# Side-chain replacements in a minibinder against HisIE

Target, from the bacterial histidine biosynthesis bifunctional protein HisIE: MQLLEKLHFNEKGLIPAVIADATDGKALTLCYMNKDAVVKTIETGKIHVFRRSQNRLMLKGETSGHIQSVKRIYFDCEGNSLVFMVEQHVAACHAGYKSCYYREYIPQTNSIQVVEEKVFDPENVYK

Starting binder, 81 residues: SNMTVPEIVDYYINLAIEEALKAKSKEEIREVLRKYIELMAEALMAAFGGPELKYDPDFMDLLGDYEYKMREDVKEALENQ

The site on the target comprised a patch running from Arg51 to Met58, a loop from Lys60 to His66, and the C-terminal tail from Phe120 to Lys127. The binder's helix 4 lay across all three, with further contacts from helices 1 and 2. All structures and effects described here were computed, and none was measured in an experiment. Each design was made from the best one so far, called the working design, and compared with it.

## Helix 4 and its flanks

The first replacement, E79D, shortened a glutamate at the end of the binder's helix 4 that had no consistent contact with the target. The variant was predicted to be about as good a binder as the starting design and was not kept. Asp79 only grazed target Lys127, and binder Arg71 lost its salt bridge to target Glu123. Trading one acid for another at the rim probably changed too little to matter.

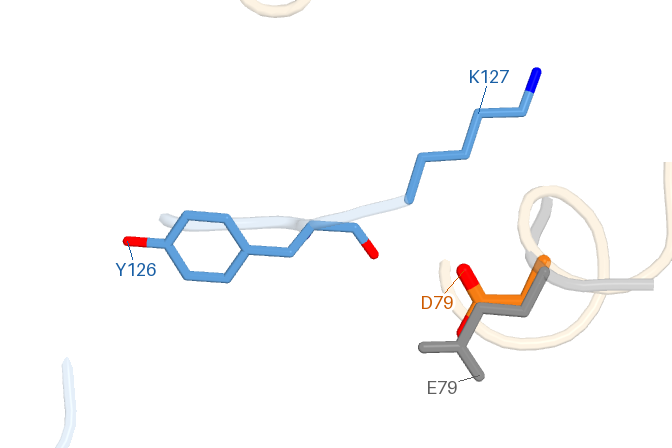
E79D beside target Tyr126 and Lys127, with the old side chain in gray, the new one in orange and the target residues in blue. Throughout, dashed lines are the polar contacts of just the one model drawn; the description keeps to bonds found in a majority of the models.

L62V/E79Q removed that rim charge and shortened binder Leu62, which rested against target Arg51, Gln54 and Met58. The pair was predicted to make a looser binder and was dropped. The variant could not be placed reliably on the target, so its contacts were unknown. Valine has less reach than leucine and suits a helix less well, which made it the likelier cause, although neither replacement was tried alone.

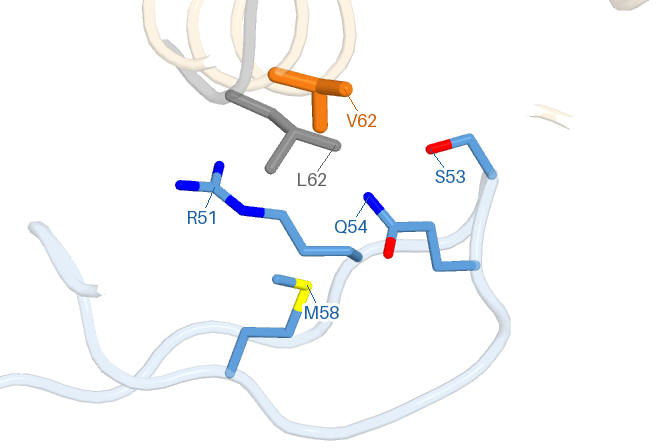
L62V with target Arg51, Ser53, Gln54 and Met58.

I29Y/Y66L changed binder Ile29, which met target Tyr126 from helix 2, and binder Tyr66, which met target Thr63 from helix 4. Predicted binding was essentially unaffected, and the working design stayed as it was. Tyr29 reached target Val125 as well as Tyr126, while Leu66 kept only a faint contact with Thr63. A gain may have offset a loss, or both changes may have been unimportant.

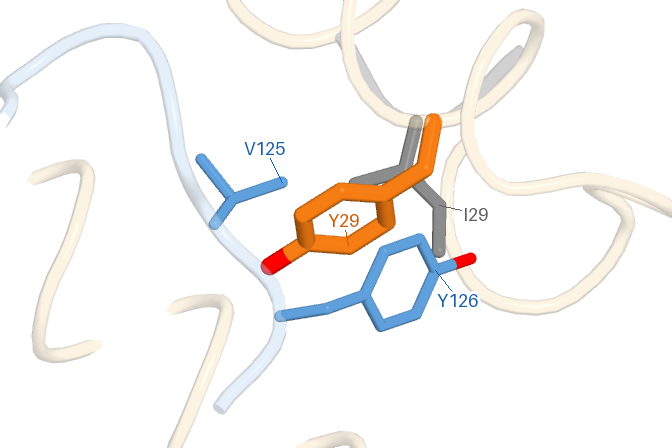
I29Y next to target Val125 and Tyr126.

## The loop around target Thr63 and Ser64

D65H replaced a helix 4 aspartate that sat against target Gly61, Thr63 and Ser64 and hydrogen-bonded to both the backbone and the side chains of the latter two. It was predicted to be detrimental to binding and was set aside. No dependable bound structure emerged. A carboxylate can accept several hydrogen bonds from a loop's amides and hydroxyls at once, which a bulkier, mostly neutral imidazole probably could not match.

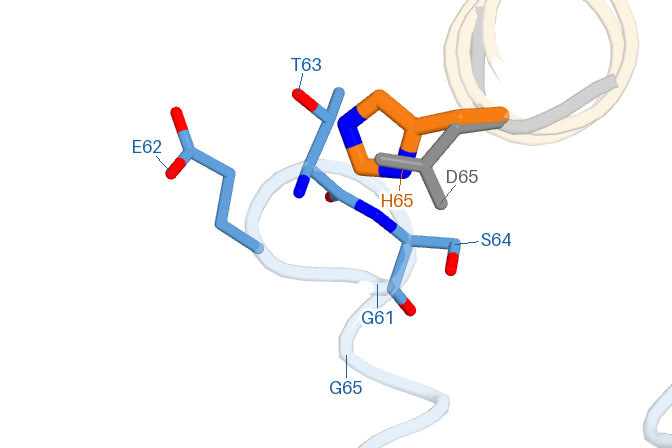
D65H laid onto the working design's pose, with the target loop from Gly61 to Gly65.

D65E/K75Q lengthened the same acid by one carbon and put glutamine in place of binder Lys75, which leaned on target Val125. The pair had a roughly neutral influence on modelled binding and was not carried forward. Glu65 hydrogen-bonded to the backbone of target Gly61, Thr63 and Ser64 and to the Ser64 side chain, suggesting that the loop could accommodate either acid. Gln75 bonded to the backbone of target Val125 and lay against Val125 and Tyr126, while binder Arg71 lost its salt bridge to target Glu123.

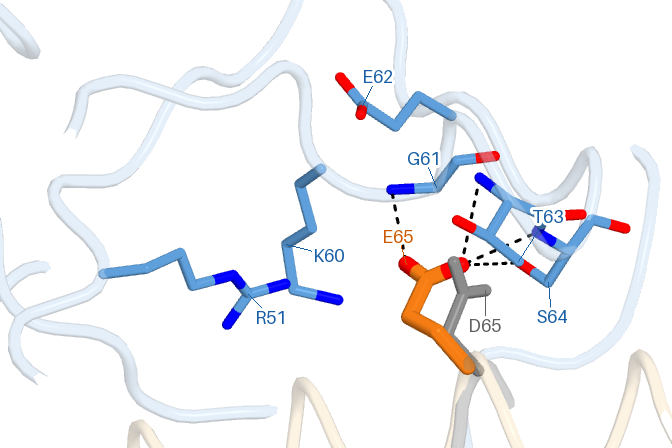
D65E with target Arg51 and the loop from Lys60 to Ser64.

D65N exchanged the loop-binding carboxylate of binder Asp65 for an amide of nearly the same shape. This variant was computed to be a worse binder than the working design, so aspartate stayed. Its position on the target was uncertain. Since size hardly changed, the loop probably needed the negative charge, or two oxygens that could both accept hydrogen bonds.

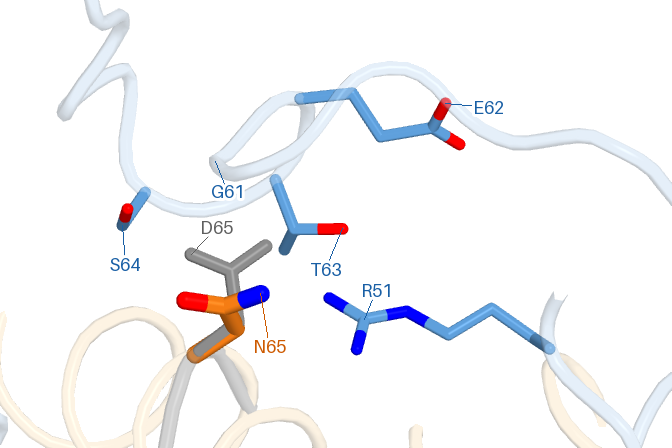
D65N superimposed on the working design's pose, near target Arg51, Gly61, Thr63 and Ser64.

D65L put a branched hydrocarbon where binder Asp65 had bonded to target Thr63 and Ser64. It was expected to loosen binding and was also discarded. The complex could not be modelled with confidence, but a leucine side chain forms no hydrogen bonds and would presumably have left the loop's polar groups without a partner.

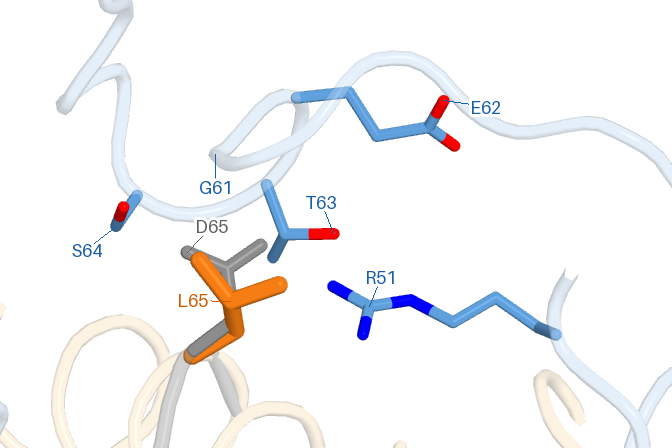
D65L laid onto the working design's pose, with target Arg51 and Gly61 through Ser64.

## Between target Arg51 and His94

L62R introduced a long, positive side chain where binder Leu62 nestled among target Arg51, Gln54 and Met58. Predicted binding suffered, and leucine was retained. There was no trustworthy pose to inspect, though crowding and repulsion from target Arg51 were both plausible reasons.

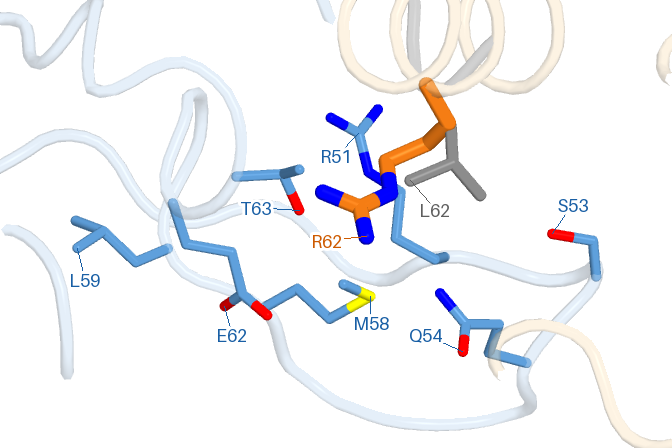
L62R overlaid on the working design's pose, among target residues including Arg51, Gln54 and Met58.

F59H altered a phenylalanine in the binder's helix 4 that only brushed target Ser53. The replacement was predicted to harm binding and was not adopted. The variant had no well-defined placement, and so slight an original contact did not explain the result. Phe59 may have supported the binder's own packing in a way that the more polar histidine could not.

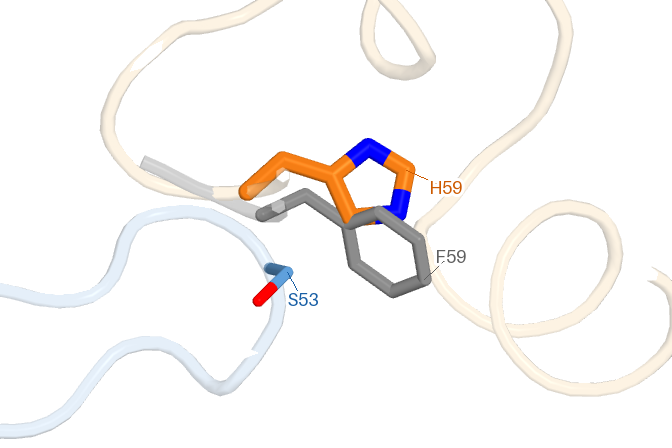
F59H beside target Ser53.

D65E/K75R again lengthened the acid facing target Thr63 and Ser64, this time with arginine replacing the binder lysine that lay on target Val125. The combination favored binding in the prediction and became the working design. Glu65 kept hydrogen bonds to the backbone of target Thr63 and Ser64 and to the Ser64 hydroxyl, and it also reached target His94. Arg75 made only glancing contact with target Val125 and Lys127, and binder Tyr66 came away from target Thr63. The sole difference from D65E/K75Q was at position 75, which pointed to a role for arginine alongside Glu65, though its sparse contacts did not show why.

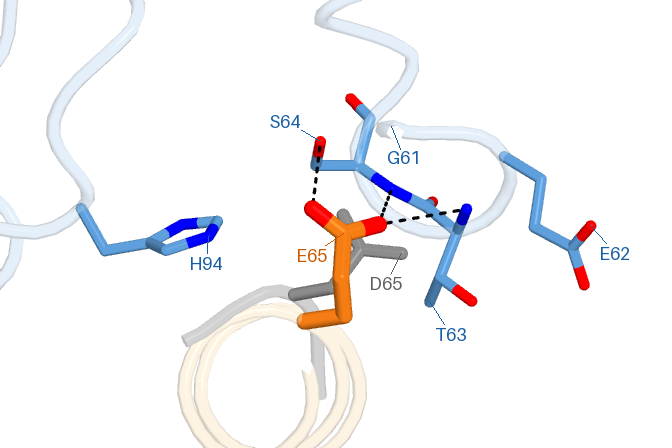
D65E with target Gly61 through Ser64 and His94.

## The target's tail and the Gln54 patch

I37K placed a lysine on the binder's helix 2, where isoleucine had made no lasting contact with the target. The variant was predicted to be a better binder than the working design and took its place. Lys37 hydrogen-bonded to the backbone of target Pro122. Binder Arg71 gave up its own bond there and its salt bridge to target Glu123, bonding instead to the backbone of target Asp121 and Asn124. Binder Arg30 also met target Glu123, while binder Ile29 left target Tyr126. The lysine's length and terminal amine probably let the binder hold more of the tail's exposed carbonyls.

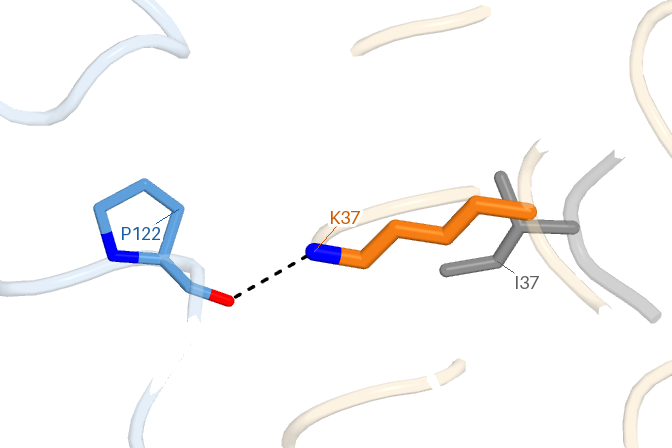
I37K with target Pro122.

D56P/L62Y put proline at binder Asp56, a loop residue with no regular target contact, and tyrosine at binder Leu62, then resting on target Arg51 and Gln54. The pair was predicted to make a far looser binder and was rejected. No reliable complex was obtained. The aromatic ring may have been too large for the patch, or proline may have distorted the loop leading into helix 4; the two effects could not be separated.

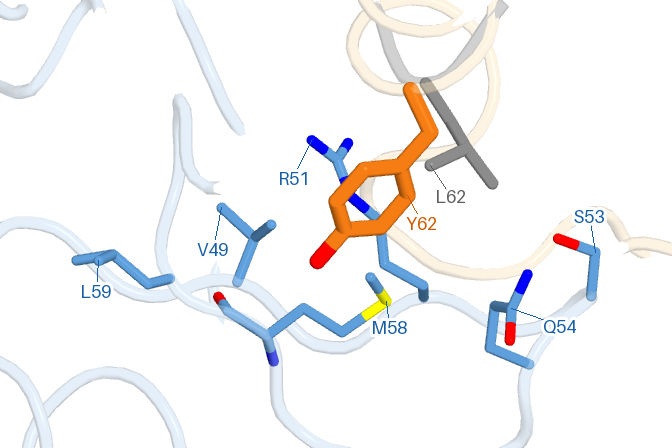
L62Y laid onto the working design's pose, with target residues including Val49, Arg51, Gln54 and Met58.

I29A trimmed binder Ile29, which by now lay against target Val125. Computed binding improved, and the replacement was carried forward. Ala29 only skimmed target Val125 and Tyr126, but binder Leu33 and Leu78 closed onto Val125, and binder Arg75 met target Asn124. Binder Arg30 and Arg71 lost their packing against target Glu123 and Val125, respectively. The small side chain may have let the tail settle between helices 2 and 4. Tyrosine had been tolerated here alongside Y66L, so the position did not seem simply to exclude bulk.

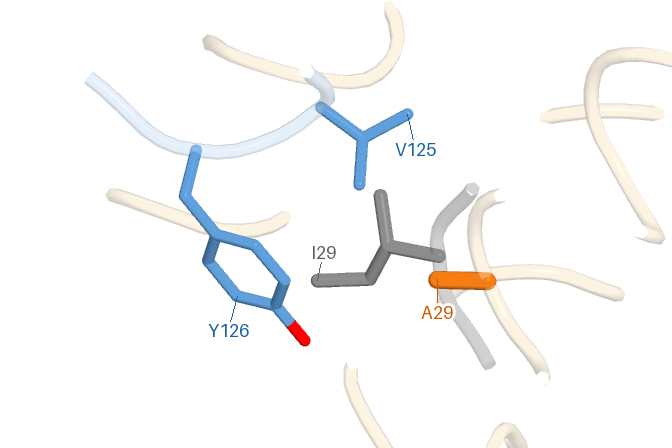
I29A next to target Val125 and Tyr126.

R71S shortened the helix 4 arginine that, in this working design, bonded to the backbone of target Asp121 and lay along Pro122 and Asn124. It was predicted to be about neutral for binding, and arginine stayed. Ser71 hydrogen-bonded to the backbone of target Pro122. Binder Arg30 gained contact with target Val125, while binder Val74 and Arg75 lost theirs with target Val125 and Asn124, respectively. One backbone hydrogen bond apparently stood in for another, without need of a positive charge.

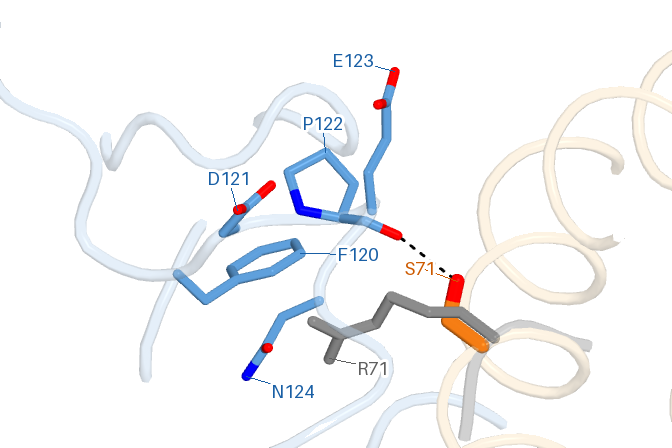
R71S with the target tail from Phe120 to Asn124.

V5A reduced the valine on the binder's helix 1 that sat against target Gln54. The replacement favored modelled binding and joined the working design. Ala5 scarcely reached Gln54, and binder Arg30 lost a salt bridge to target Asp121, so the contacts did not account for the gain. Alanine's stronger preference for helices was one possible explanation.

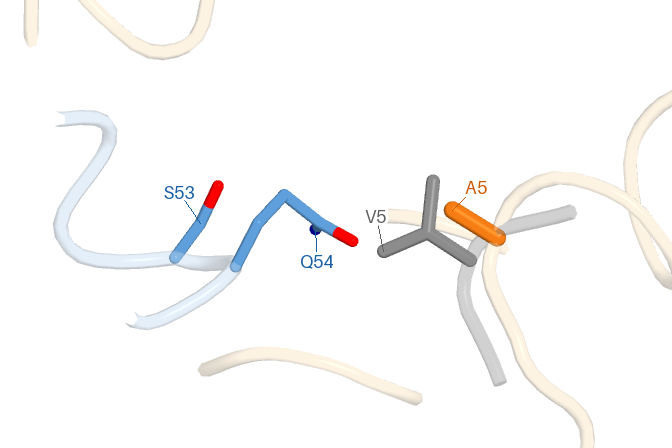
V5A beside target Ser53 and Gln54.

R30K exchanged one basic residue for another on helix 2, where binder Arg30 lightly touched target Glu123, Asn124 and Val125. The variant was expected to bind about as well as the working design and was not kept. Lys30 made similarly faint contact with Glu123 and Val125, consistent with a peripheral position where either side chain would serve.

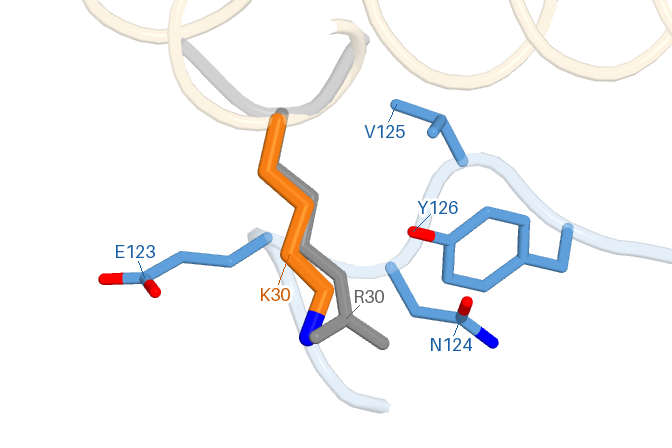
R30K with target Glu123 through Tyr126.

K37I/K69T restored isoleucine at binder Lys37, which bonded to the backbone of target Pro122, and shortened binder Lys69, which rested on target Thr63 from helix 4. Predicted binding suffered greatly, so both lysines were retained. Ile37 had no persistent target contact, and Thr69 hardly reached Thr63. Binder Leu33 lost its packing against target Glu123 and Val125, and binder Arg71 shifted a backbone bond from target Asp121 to Pro122. New tail contacts from binder Arg30 and Arg75 evidently did not compensate. The earlier I37K result suggested that losing Lys37 contributed, but the share due to K69T remained unknown.

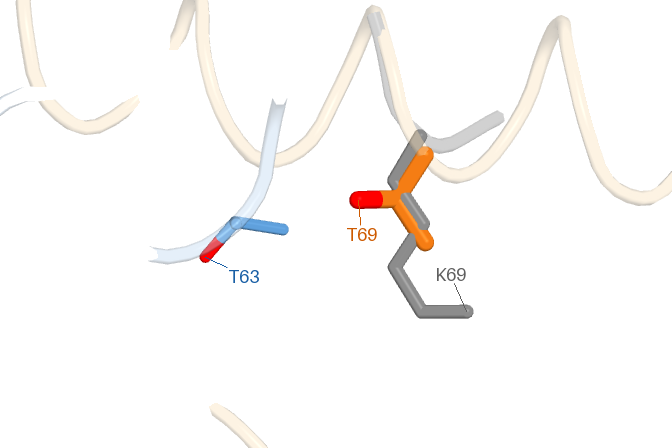
K69T beside target Thr63.

R71E reversed the charge of binder Arg71, which bonded to the backbone of target Asp121 and Asn124 and lay against Pro122. It disfavored binding in the prediction and was dropped. Glu71 still touched Pro122 but made neither hydrogen bond. Binder Ala29 and Arg30 took over from Val74 against target Val125, and binder Arg75 bonded to the backbone of target Asn124. Unlike arginine or serine, glutamate cannot donate a hydrogen bond to a carbonyl, and it may also have been repelled by target Asp121 and Glu123.

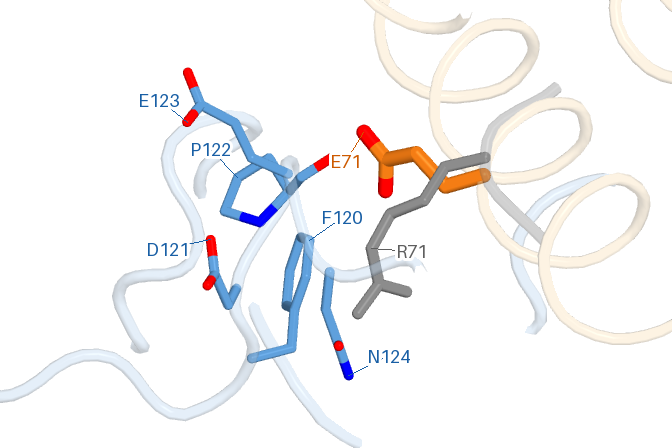
R71E with target Phe120 through Asn124.

## The interface as a whole

The best design overall was V5A/I29A/I37K/D65E/K75R, which had a confidently modelled interface and was predicted to bind far better than the start.

Its sequence: SNMTAPEIVDYYINLAIEEALKAKSKEEAREVLRKYKELMAEALMAAFGGPELKYDPDFMDLLGEYEYKMREDVREALENQ

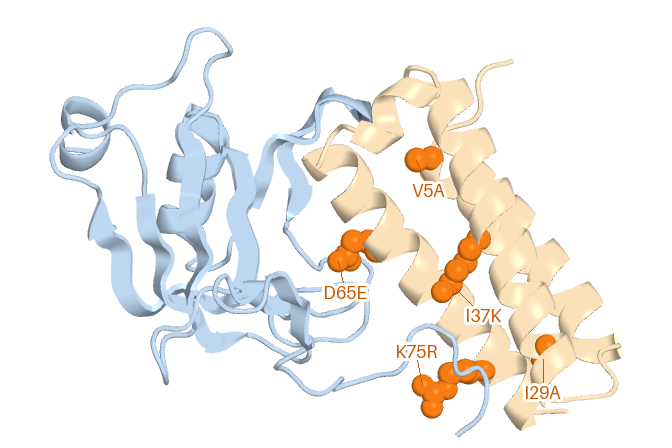
The final complex, with the target in pale blue, the binder in pale orange and the side chains that differ from the start as orange spheres.

Along the binder's helix 4, the predictions favored an acid at position 65 to hydrogen-bond with target Thr63 and Ser64, and leucine at 62 against target Arg51, Gln54 and Met58. Phenylalanine was preferred to histidine at 59. Binder Asp58 and Asp61 formed salt bridges to target Arg51, and binder Tyr68 lay against target Ser64, His66 and Phe120, though these three were never varied.

At the target's tail, the predictions favored hydrogen-bond donors for the backbone: lysine at binder position 37, and arginine or serine at 71. They also favored alanine at 29, with binder Leu33, Val74 and Leu78 gathered around target Val125, and arginine at 75 in company with Glu65. Near target Gln54, alanine was preferred to valine at binder position 5.

The replacements to avoid, by the same predictions, were those that removed the acid at 65 or put one at 71, those that replaced Leu62 (with arginine alone, or with valine or tyrosine in the pairs tried), and the joint loss of Lys37 and Lys69.